# Side-chain replacements in a minibinder against a VOC family protein

The target is a VOC family protein from Alphaproteobacteria, and the sequence shown may be just one domain of it. The site centres on an exposed helix with both nonpolar and charged side chains, and extends onto nearby loops, a strand and a second helix.

Target sequence: MPATGLNHLSIPTSNLEKSVAFYREYFQMEPIPTYNFGFRTQYMRCGNQQVHVFELPETETRYQHFAMNVDDFMAVYEKASKAGLLDTTFGNPVNEMPDGSVQMYLRDPGGNLVEVDWPDARTLDQTKIPEWKKLSERHEQVGENLQATLYHTGR

Starting binder, 65 residues: GYSEEQLESAAEVSLKYAGDDESAKTMADLFREDHDFSSENLIETLKIIYKLDDAFADEMRAALQ

Here is the predicted structure of the unmutated complex.
């Protein structure tokens, strides 16, 4: 029996107020009705899906992350760059992918790794992003690597 | 950032609306932290999490002027 879709993501924080404010500011996510689990929790709307923020004393993850599409990649980049939140866990914080898309990595207030995807590098002004590197310049892309793509929206 | 006078006023509003001392400290500390969130974002976020109304928002705006 196949899975039919992702339902939601749940992410920890040590400071619910700061995390909710971050997702409201950077991604215009709004709080939605939330169950009472006996600990502080806030559900957030992300398009037709949900991100659940829970205040538990869990630690940051190094590599685990999730990715969002946005309607203004440069706005998120500029805020994250100004705030010093761009993340280098995978080496480079802003990467042009072989499929012609661009990704950036940043950290939320809970220490969670967040990826932001943009479907077409040609629609961005690369000169405004000093960190921009092509993945192919760091790691050779051959055969199947050149067939890979993400399930982009708005392409 | 905010001045010490603004932060003390925000702490008084936080104490009035939070319902307990621990929550009041959490609210007040949010404004002391150095971050790039607007005061309107922080006020609205607190309204939502603590289930407060526009009276809280108006008093907090006044405190942070």
């Amino acid at each position: 029996m196949p899975a039919t879709g992702l339902n939601h993501l749940s992410i920890p924080t040590s400071n619910l107020e700061k995390s909710v404010a971050f997702y409201r500011e950077y991604f215009q996510m709004e709080p939605i009705p939330t169950y009472n689990f006996g600990f502080r929790t806030q559900y957030m709307r992300c398009g037709n899906q949900q991100v659940h923020v829970f205040e538990l004393p869990e630690t940051e993850t190094r590599y685990q992350h999730f990715a969002m599409n946005v309607d203004d990649f440069m706005a998120v980049y500029e805020k994250a760059s100004k705030a010093g939140l761009l993340d280098t866990t995978f080496g480079n914080p802003v990467n042009e992918m072989p499929d012609g898309s661009v990704q950036m990595y940043l950290r939320d207030p809970g220490g969670n790794l967040v990826e932001v995807d943009w479907p077409d590098a040609r629609t961005l002004d690369q000169t405004k992003i000093p960190e921009w590197k092509k993945l192919s310049e760091r790691h050779e892309q051959v055969g199947e690597n050149l067939q890979a793509t993400l399930y982009h929206t708005g392409r | 950032g905010y001045s010490e006078e603004q932060l003390e006023s925000a702490a008084e509003v936080s104490l009035k609306y939070a319902g307990d001392d621990e929550s009041a400290k959490t609210m007040a500390d949010l404004f002391r932290e150095d971050h790039d969130f607007s005061s309107e974002n922080l006020i609205e976020t607190l309204k939502i999490i603590y289930k407060l109304d526009d009276a809280f928002a108006d008093e907090m705006r006044a405190a942070l002027q």

All structures here are computed, and outcomes reflect how the predicted interfaces are rated, with no affinity measured.

In the starting model, the binder's third helix lies against target L16, E17, V20, A21, R24 and P31. The loop before it reaches target K18, F22, E25 and Y26, and the second helix touches target E17 and K18. Each candidate is made from the running best and compared with it. Replacements always refer to the binder.

## 1. S38K + N41L + Y50K

S38K + N41L + Y50K is predicted to be very harmful, and no reliable binding pose emerges. In the starting binder's third helix, N41 hydrogen-bonds to target R24, E25 and the A21 backbone, while Y50 hydrogen-bonds to target E17. Leucine cannot make side-chain hydrogen bonds, and lysine lacks tyrosine's ring. Either loss could matter, as could the new charge at loop position 38, where serine only grazes target E25.

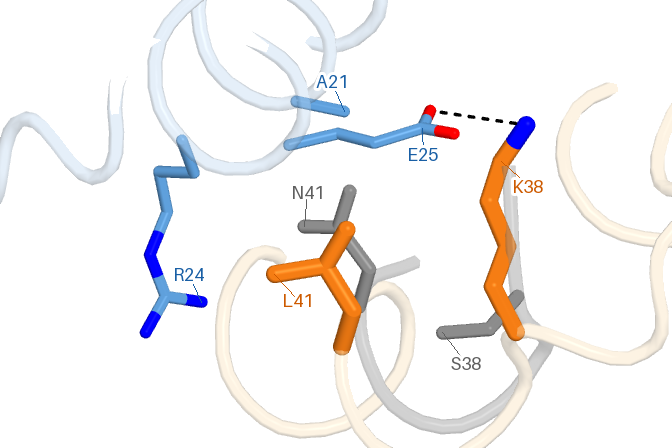
N41L and S38K beside target A21, R24 and E25, with old side chains in gray, new ones in orange and target residues in blue. Throughout, dashed lines are the polar contacts of just the one model drawn; only those that persist from model to model count as bonds in the text.

## 2. T26H + N41M

T26H + N41M is expected to hurt, so the starting design remains the running best. Binder T26, in the second helix, has only marginal contact with target E17. The likelier problem is that methionine cannot reproduce the hydrogen bonds of the binder's N41 amide, but this candidate has no trustworthy pose in which to check that.

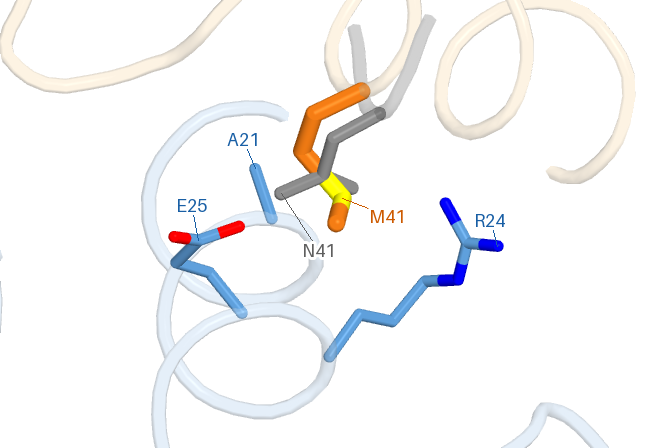
N41M near target A21, R24 and E25.

## 3. T45V + I49M

T45V + I49M is predicted to be helpful, and both third-helix replacements carry forward. Valine gives up threonine's hydrogen bond to target R24 but rests against target V20, A21 and R24. Methionine covers target L16, E17 and V20, as isoleucine does.

A small nonpolar residue and a flexible one may fit this largely hydrophobic stretch better, although their effects cannot be separated. Nearby, binder S38 gains a backbone hydrogen bond to target E25.

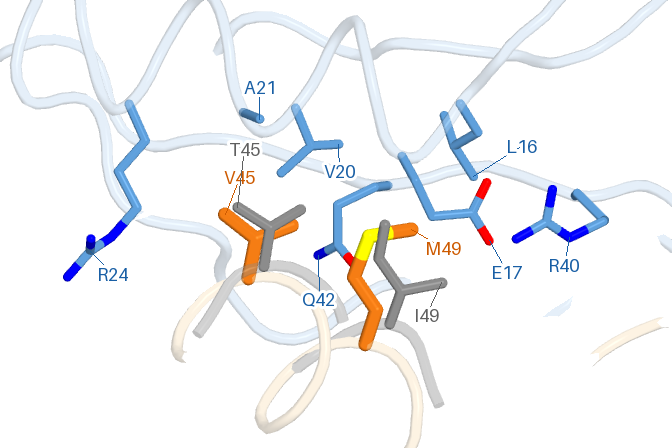
T45V and I49M with target L16, E17, V20, A21 and R24.

## 4. D36S + F37M + V45L

D36S + F37M + V45L is expected to hurt badly, leaving the binder without a dependable placement. In the running best's loop, D36 hydrogen-bonds to target Y26, and F37 lies across target K18, A21, F22 and E25. Both are replaced, while the larger leucine at helix position 45 may crowd target V20 and A21. Any of these could contribute.

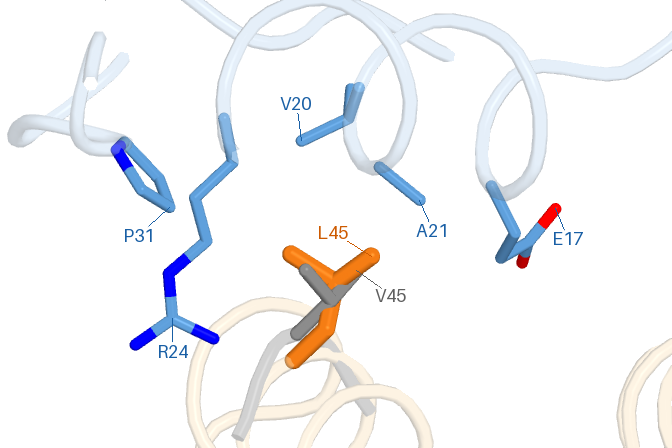
V45L facing target V20, A21 and R24.

## 5. F37R + M49V

The pair F37R + M49V is predicted to be very harmful. No convincing complex is modelled, so only the old contacts offer clues. Arginine puts a charge where the binder loop meets nonpolar target A21 and F22. Valine shortens the helix side chain that reaches target L16 and V20. Hydrophobic contact plausibly suffers in both places.

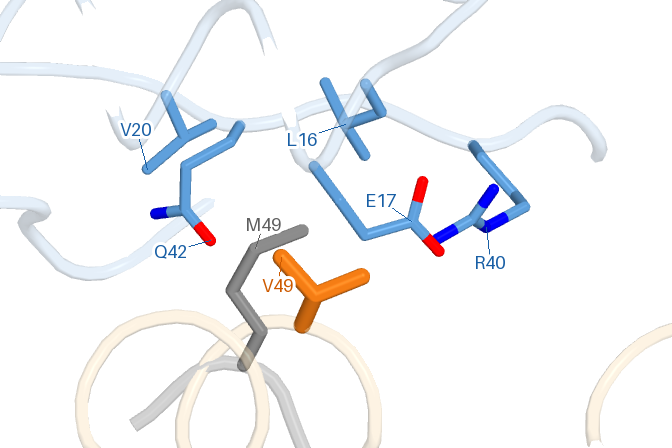
M49V near target L16, E17 and V20.

## 6. F37L + S38K + I48F

F37L + S38K + I48F is expected to help and becomes the running best. In the binder loop, L37 contacts target A21, F22, E25 and Y26, so an aromatic ring is not required there. Binder K38 keeps the backbone hydrogen bond to target E25 and also leans against that residue.

On the third helix, F48 extends the contact from target P31 to I32. Broader nonpolar coverage may contribute, but none of the replacements is tested alone.

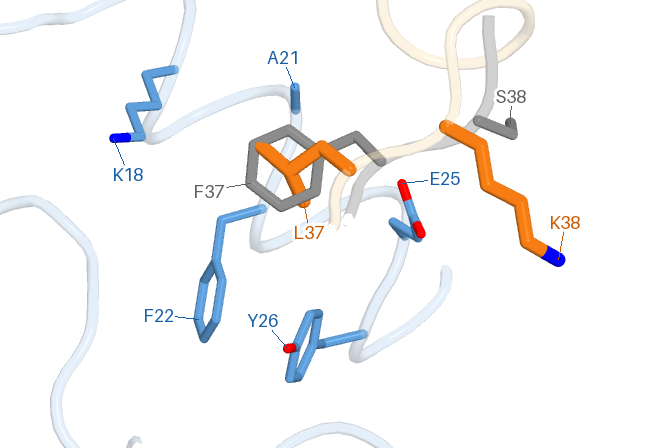
F37L and S38K with target K18, A21, F22, E25 and Y26.

## 7. T26R + H35L

T26R + H35L is predicted to be helpful, and both replacements are kept. At loop position 35, leucine retains histidine's contact with target K18 and also reaches target L85, a suitable nonpolar partner. Binder R26 still touches target E17 and adds target R40, despite their shared positive charge.

The salt bridge to target K18 also passes from binder E33 to D34, and binder D36 loses its hydrogen bond to target Y26. The benefit could come from either replacement or from these loop adjustments.

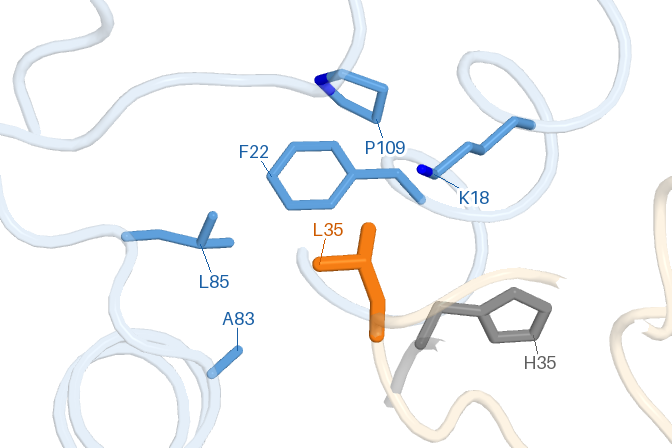
H35L among target K18, F22, A83, L85 and P109.

## 8. R26M + L30M + Y50E

R26M + L30M + Y50E is expected to hurt severely, and the binder's position becomes uncertain. All three original side chains touch target E17, with binder Y50 also supplying a hydrogen bond. Removing a positive charge and adding a negative one beside that glutamate probably creates repulsion. The effect of methionine at second-helix position 30 is unresolved.

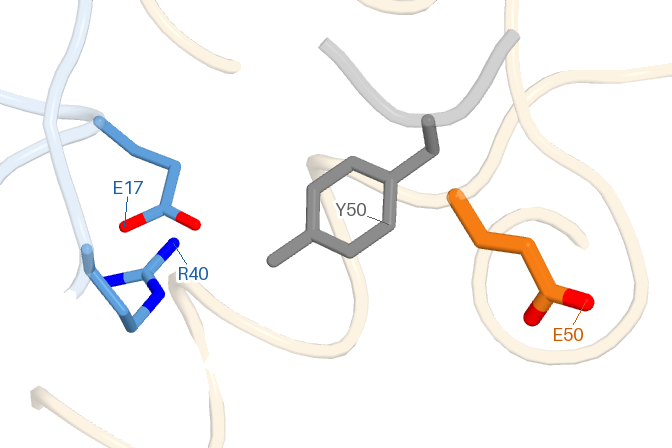
Y50E near target E17 and R40, with the variant laid onto the earlier design's pose.

## 9. L35I + L42F

L35I + L42F is predicted to be very harmful. Isoleucine in the binder loop still touches target K18 but loses target L85, perhaps because it branches closer to the backbone. In the third helix, F42 contacts target A21, which leucine hardly reaches. The added bulk might disturb the binder's own packing, but these modest contact changes do not fully explain so large a setback.

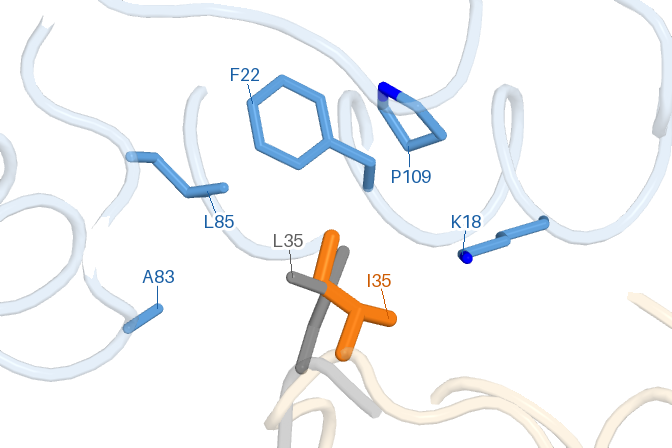
L35I with target K18, F22, A83, L85 and P109.

## 10. K38D + V45T + F48I

K38D + V45T + F48I is predicted to be harmless but brings no clear gain, so the running best stays. Binder D38 keeps the backbone hydrogen bond to target E25 and removes a positive charge near target K79. Binder T45 regains its hydrogen bond to target R24, while I48 loses target I32 and keeps P31. These positions may be tolerant, or gains and losses may cancel.

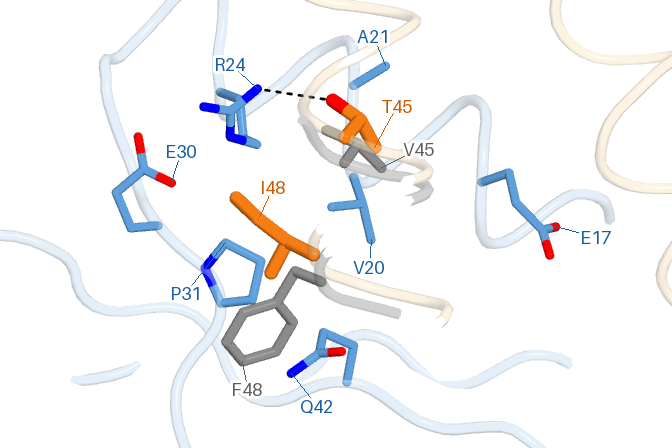
V45T and F48I near target V20, A21, R24 and P31.

## 11. S9A + L37F

S9A + L37F is expected to hurt. Position 9, in the binder's first helix, makes no consistent target contact with either side chain. Binder F37 adds target F22 to the contacts leucine now makes, but its neighbours lose theirs: binder D34 with target K18, and binder L35 with target L85. The ring may fit the current loop less well, though an effect of S9A on the fold cannot be excluded.

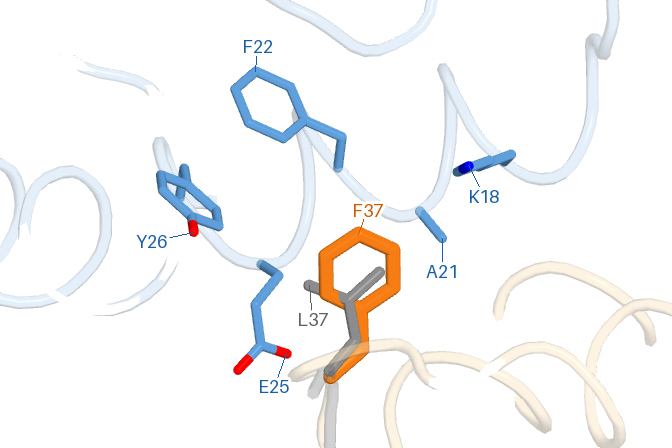
L37F against target K18, A21, F22, E25 and Y26.

## 12. R26N + L37I

The combination R26N + L37I is predicted to be very harmful. Binder N26 exchanges arginine's packing against target E17 and R40 for hydrogen bonds to target N15 and E17. In the loop, I37 gains target F22 but loses target Y26, and the salt bridge to target K18 shifts from binder D34 to E33. These look like reasonable trades, and they do not readily explain the size of the loss.

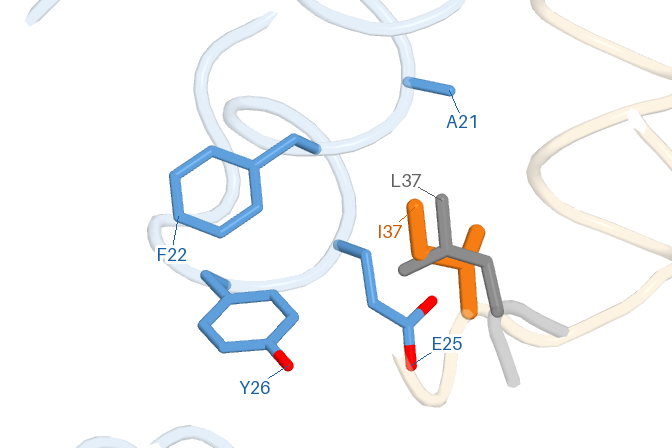
L37I beside target A21, F22, E25 and Y26.

## 13. R26K + L37F + N41S

R26K + L37F + N41S is expected to hurt greatly. Binder S41 hydrogen-bonds only to target R24, losing asparagine's links to target E25 and the A21 backbone, probably because serine is too short to span them. With F37 present, the binder loop again loses its contact with target L85 and the salt bridge made by D34. A new salt bridge from binder K26 to target E55 does not rescue the candidate.

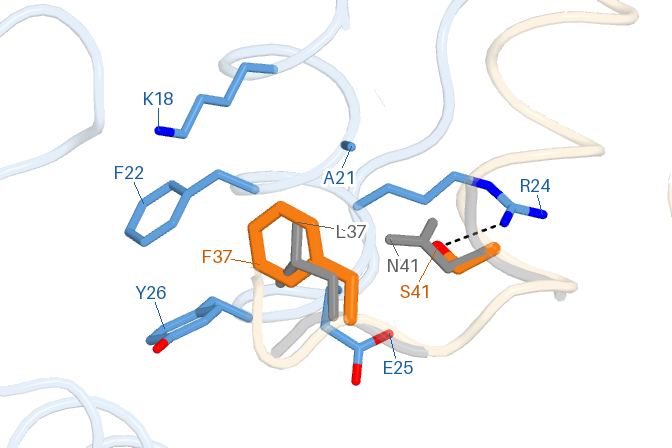
L37F and N41S with target A21, F22, R24, E25 and Y26.

## 14. L30P + M49D

L30P + M49D is predicted to be severely harmful, with no credible docked arrangement. Proline may distort the binder's second helix where L30 meets target E17 and K18. Aspartate at position 49 places a short, charged group where methionine covers nonpolar target L16 and V20, right beside acidic target E17. Either change could be enough.

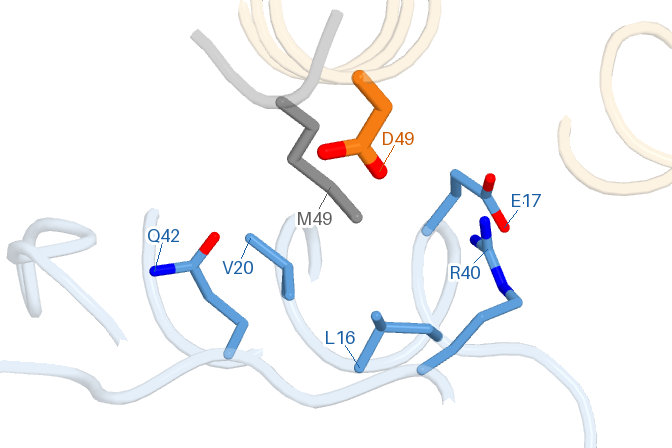
M49D near target L16, E17 and V20.

## 15. L37N + F48W

L37N + F48W is expected to hurt badly. On the third helix, W48 keeps target P31 and I32, adds target P33 and hydrogen-bonds to target Q42. In the loop, however, polar N37 makes no lasting contact where leucine covers target A21, E25 and Y26. Extra contact at the edge of the site apparently cannot offset the loss of a central hydrophobic residue, although tryptophan may carry its own cost.

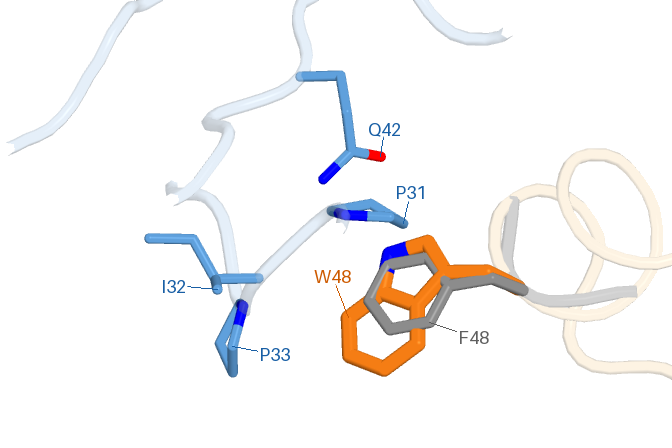
F48W alongside target P31, I32, P33 and Q42.

## 16. L30K + D34M + F48L

Together, L30K + D34M + F48L are predicted to be very harmful, and the pose is too uncertain to interpret. Lysine at binder position 30 would bring a positive charge near target K18, just as D34M removes that residue's salt-bridge partner. This suggests a charge mismatch. The smaller L48 may also cover less of target P31 and I32.

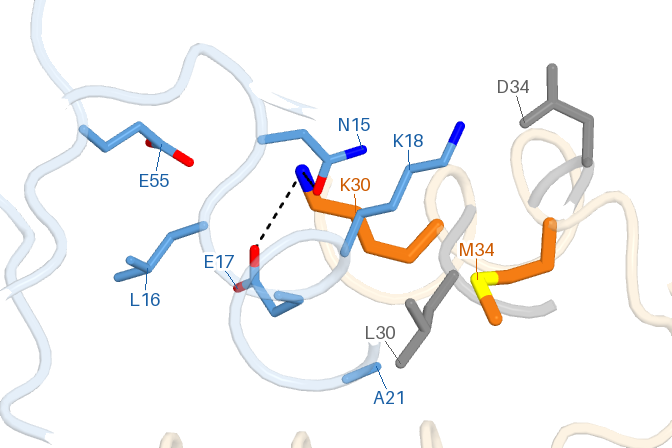
L30K and D34M near target N15, E17, K18 and A21.

## 17. D34E + M49Y

D34E + M49Y is expected to hurt greatly. Binder E34 keeps the negative charge but loses the salt bridge to target K18 and only brushes target A83, suggesting that length matters in this loop. Binder Y49 retains methionine's contacts with target L16, E17 and V20 and adds a hydrogen bond to target Q42. Its rigid ring may be harder to accommodate, but the contacts do not establish which replacement is responsible.

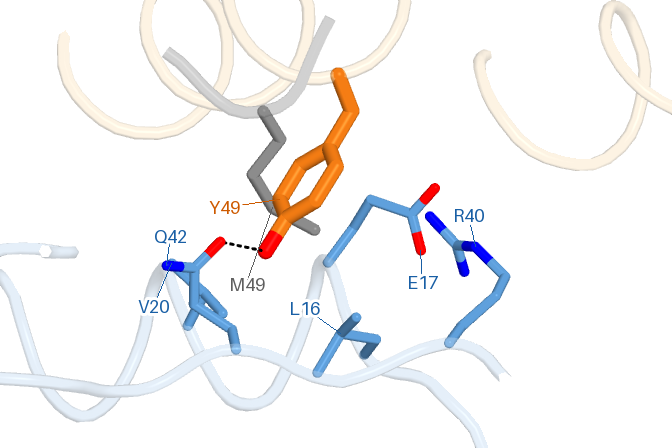
M49Y with target L16, E17, V20, R40 and Q42.

## 18. L30F + E33D

L30F + E33D is predicted to be very harmful. Binder F30 adds target A21 to its contacts with target E17 and K18, and loop residue D33 still touches target K18. Elsewhere, binder R26 loses target E17, binder D34 loses its salt bridge, and binder V45 loses target R24. The larger ring may nudge the surfaces out of alignment, or the shorter acid may reshape the loop.

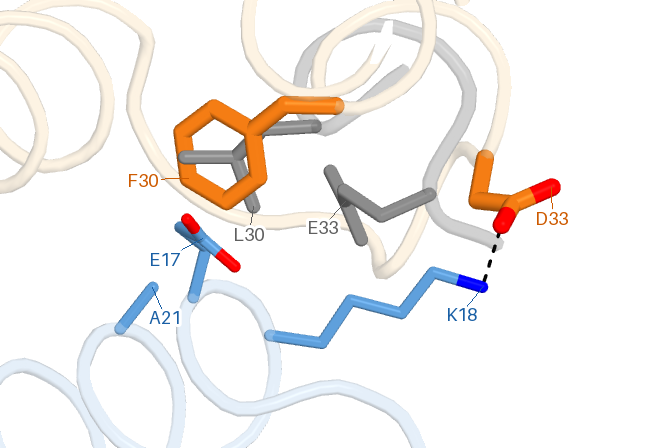
L30F and E33D beside target E17, K18 and A21.

## The overall best and what this target wants

Candidate 7 is the overall best. It carries T26R + H35L + F37L + S38K + T45V + I48F + I49M, a set predicted to be very helpful relative to the start, and its interface is modelled with confidence.

Final sequence: GYSEEQLESAAEVSLKYAGDDESAKRMADLFREDLDLKSENLIEVLKFMYKLDDAFADEMRAALQ

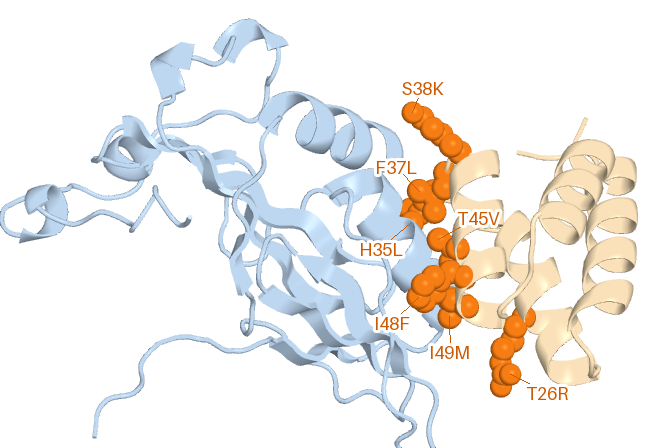
The whole final complex, with the target in pale blue, the binder in pale orange and side chains that differ from the start as orange spheres.

The predictions favor hydrophobic side chains of well-matched size along the target's exposed helix: binder L37 against target A21 and Y26, binder V45 over target V20 and A21, and flexible binder M49 beside target L16 and V20. At the edges, binder L35 reaches target L85, and binder F48 covers target P31 and I32. Positions 38, 45 and 48 show some latitude, accepting aspartate, threonine and isoleucine together.

They also favor keeping specific polar partners: the binder's N41 amide for target R24, E25 and the A21 backbone, its Y50 for target E17, and its D34 for target K18. On the second helix, binder R26 and L30 complete the coverage of target E17.

The predictions disfavor candidates with polar or charged residues at position 37, acids at 49 or 50 near target E17, proline or lysine at 30, or extra bulk at 30, 42, 45 or 49. Because the replacements come in groups, each of these preferences is an inference. Several poorly rated candidates gain a contact while losing others, so check what a new side chain does to its neighbours as well as what it touches.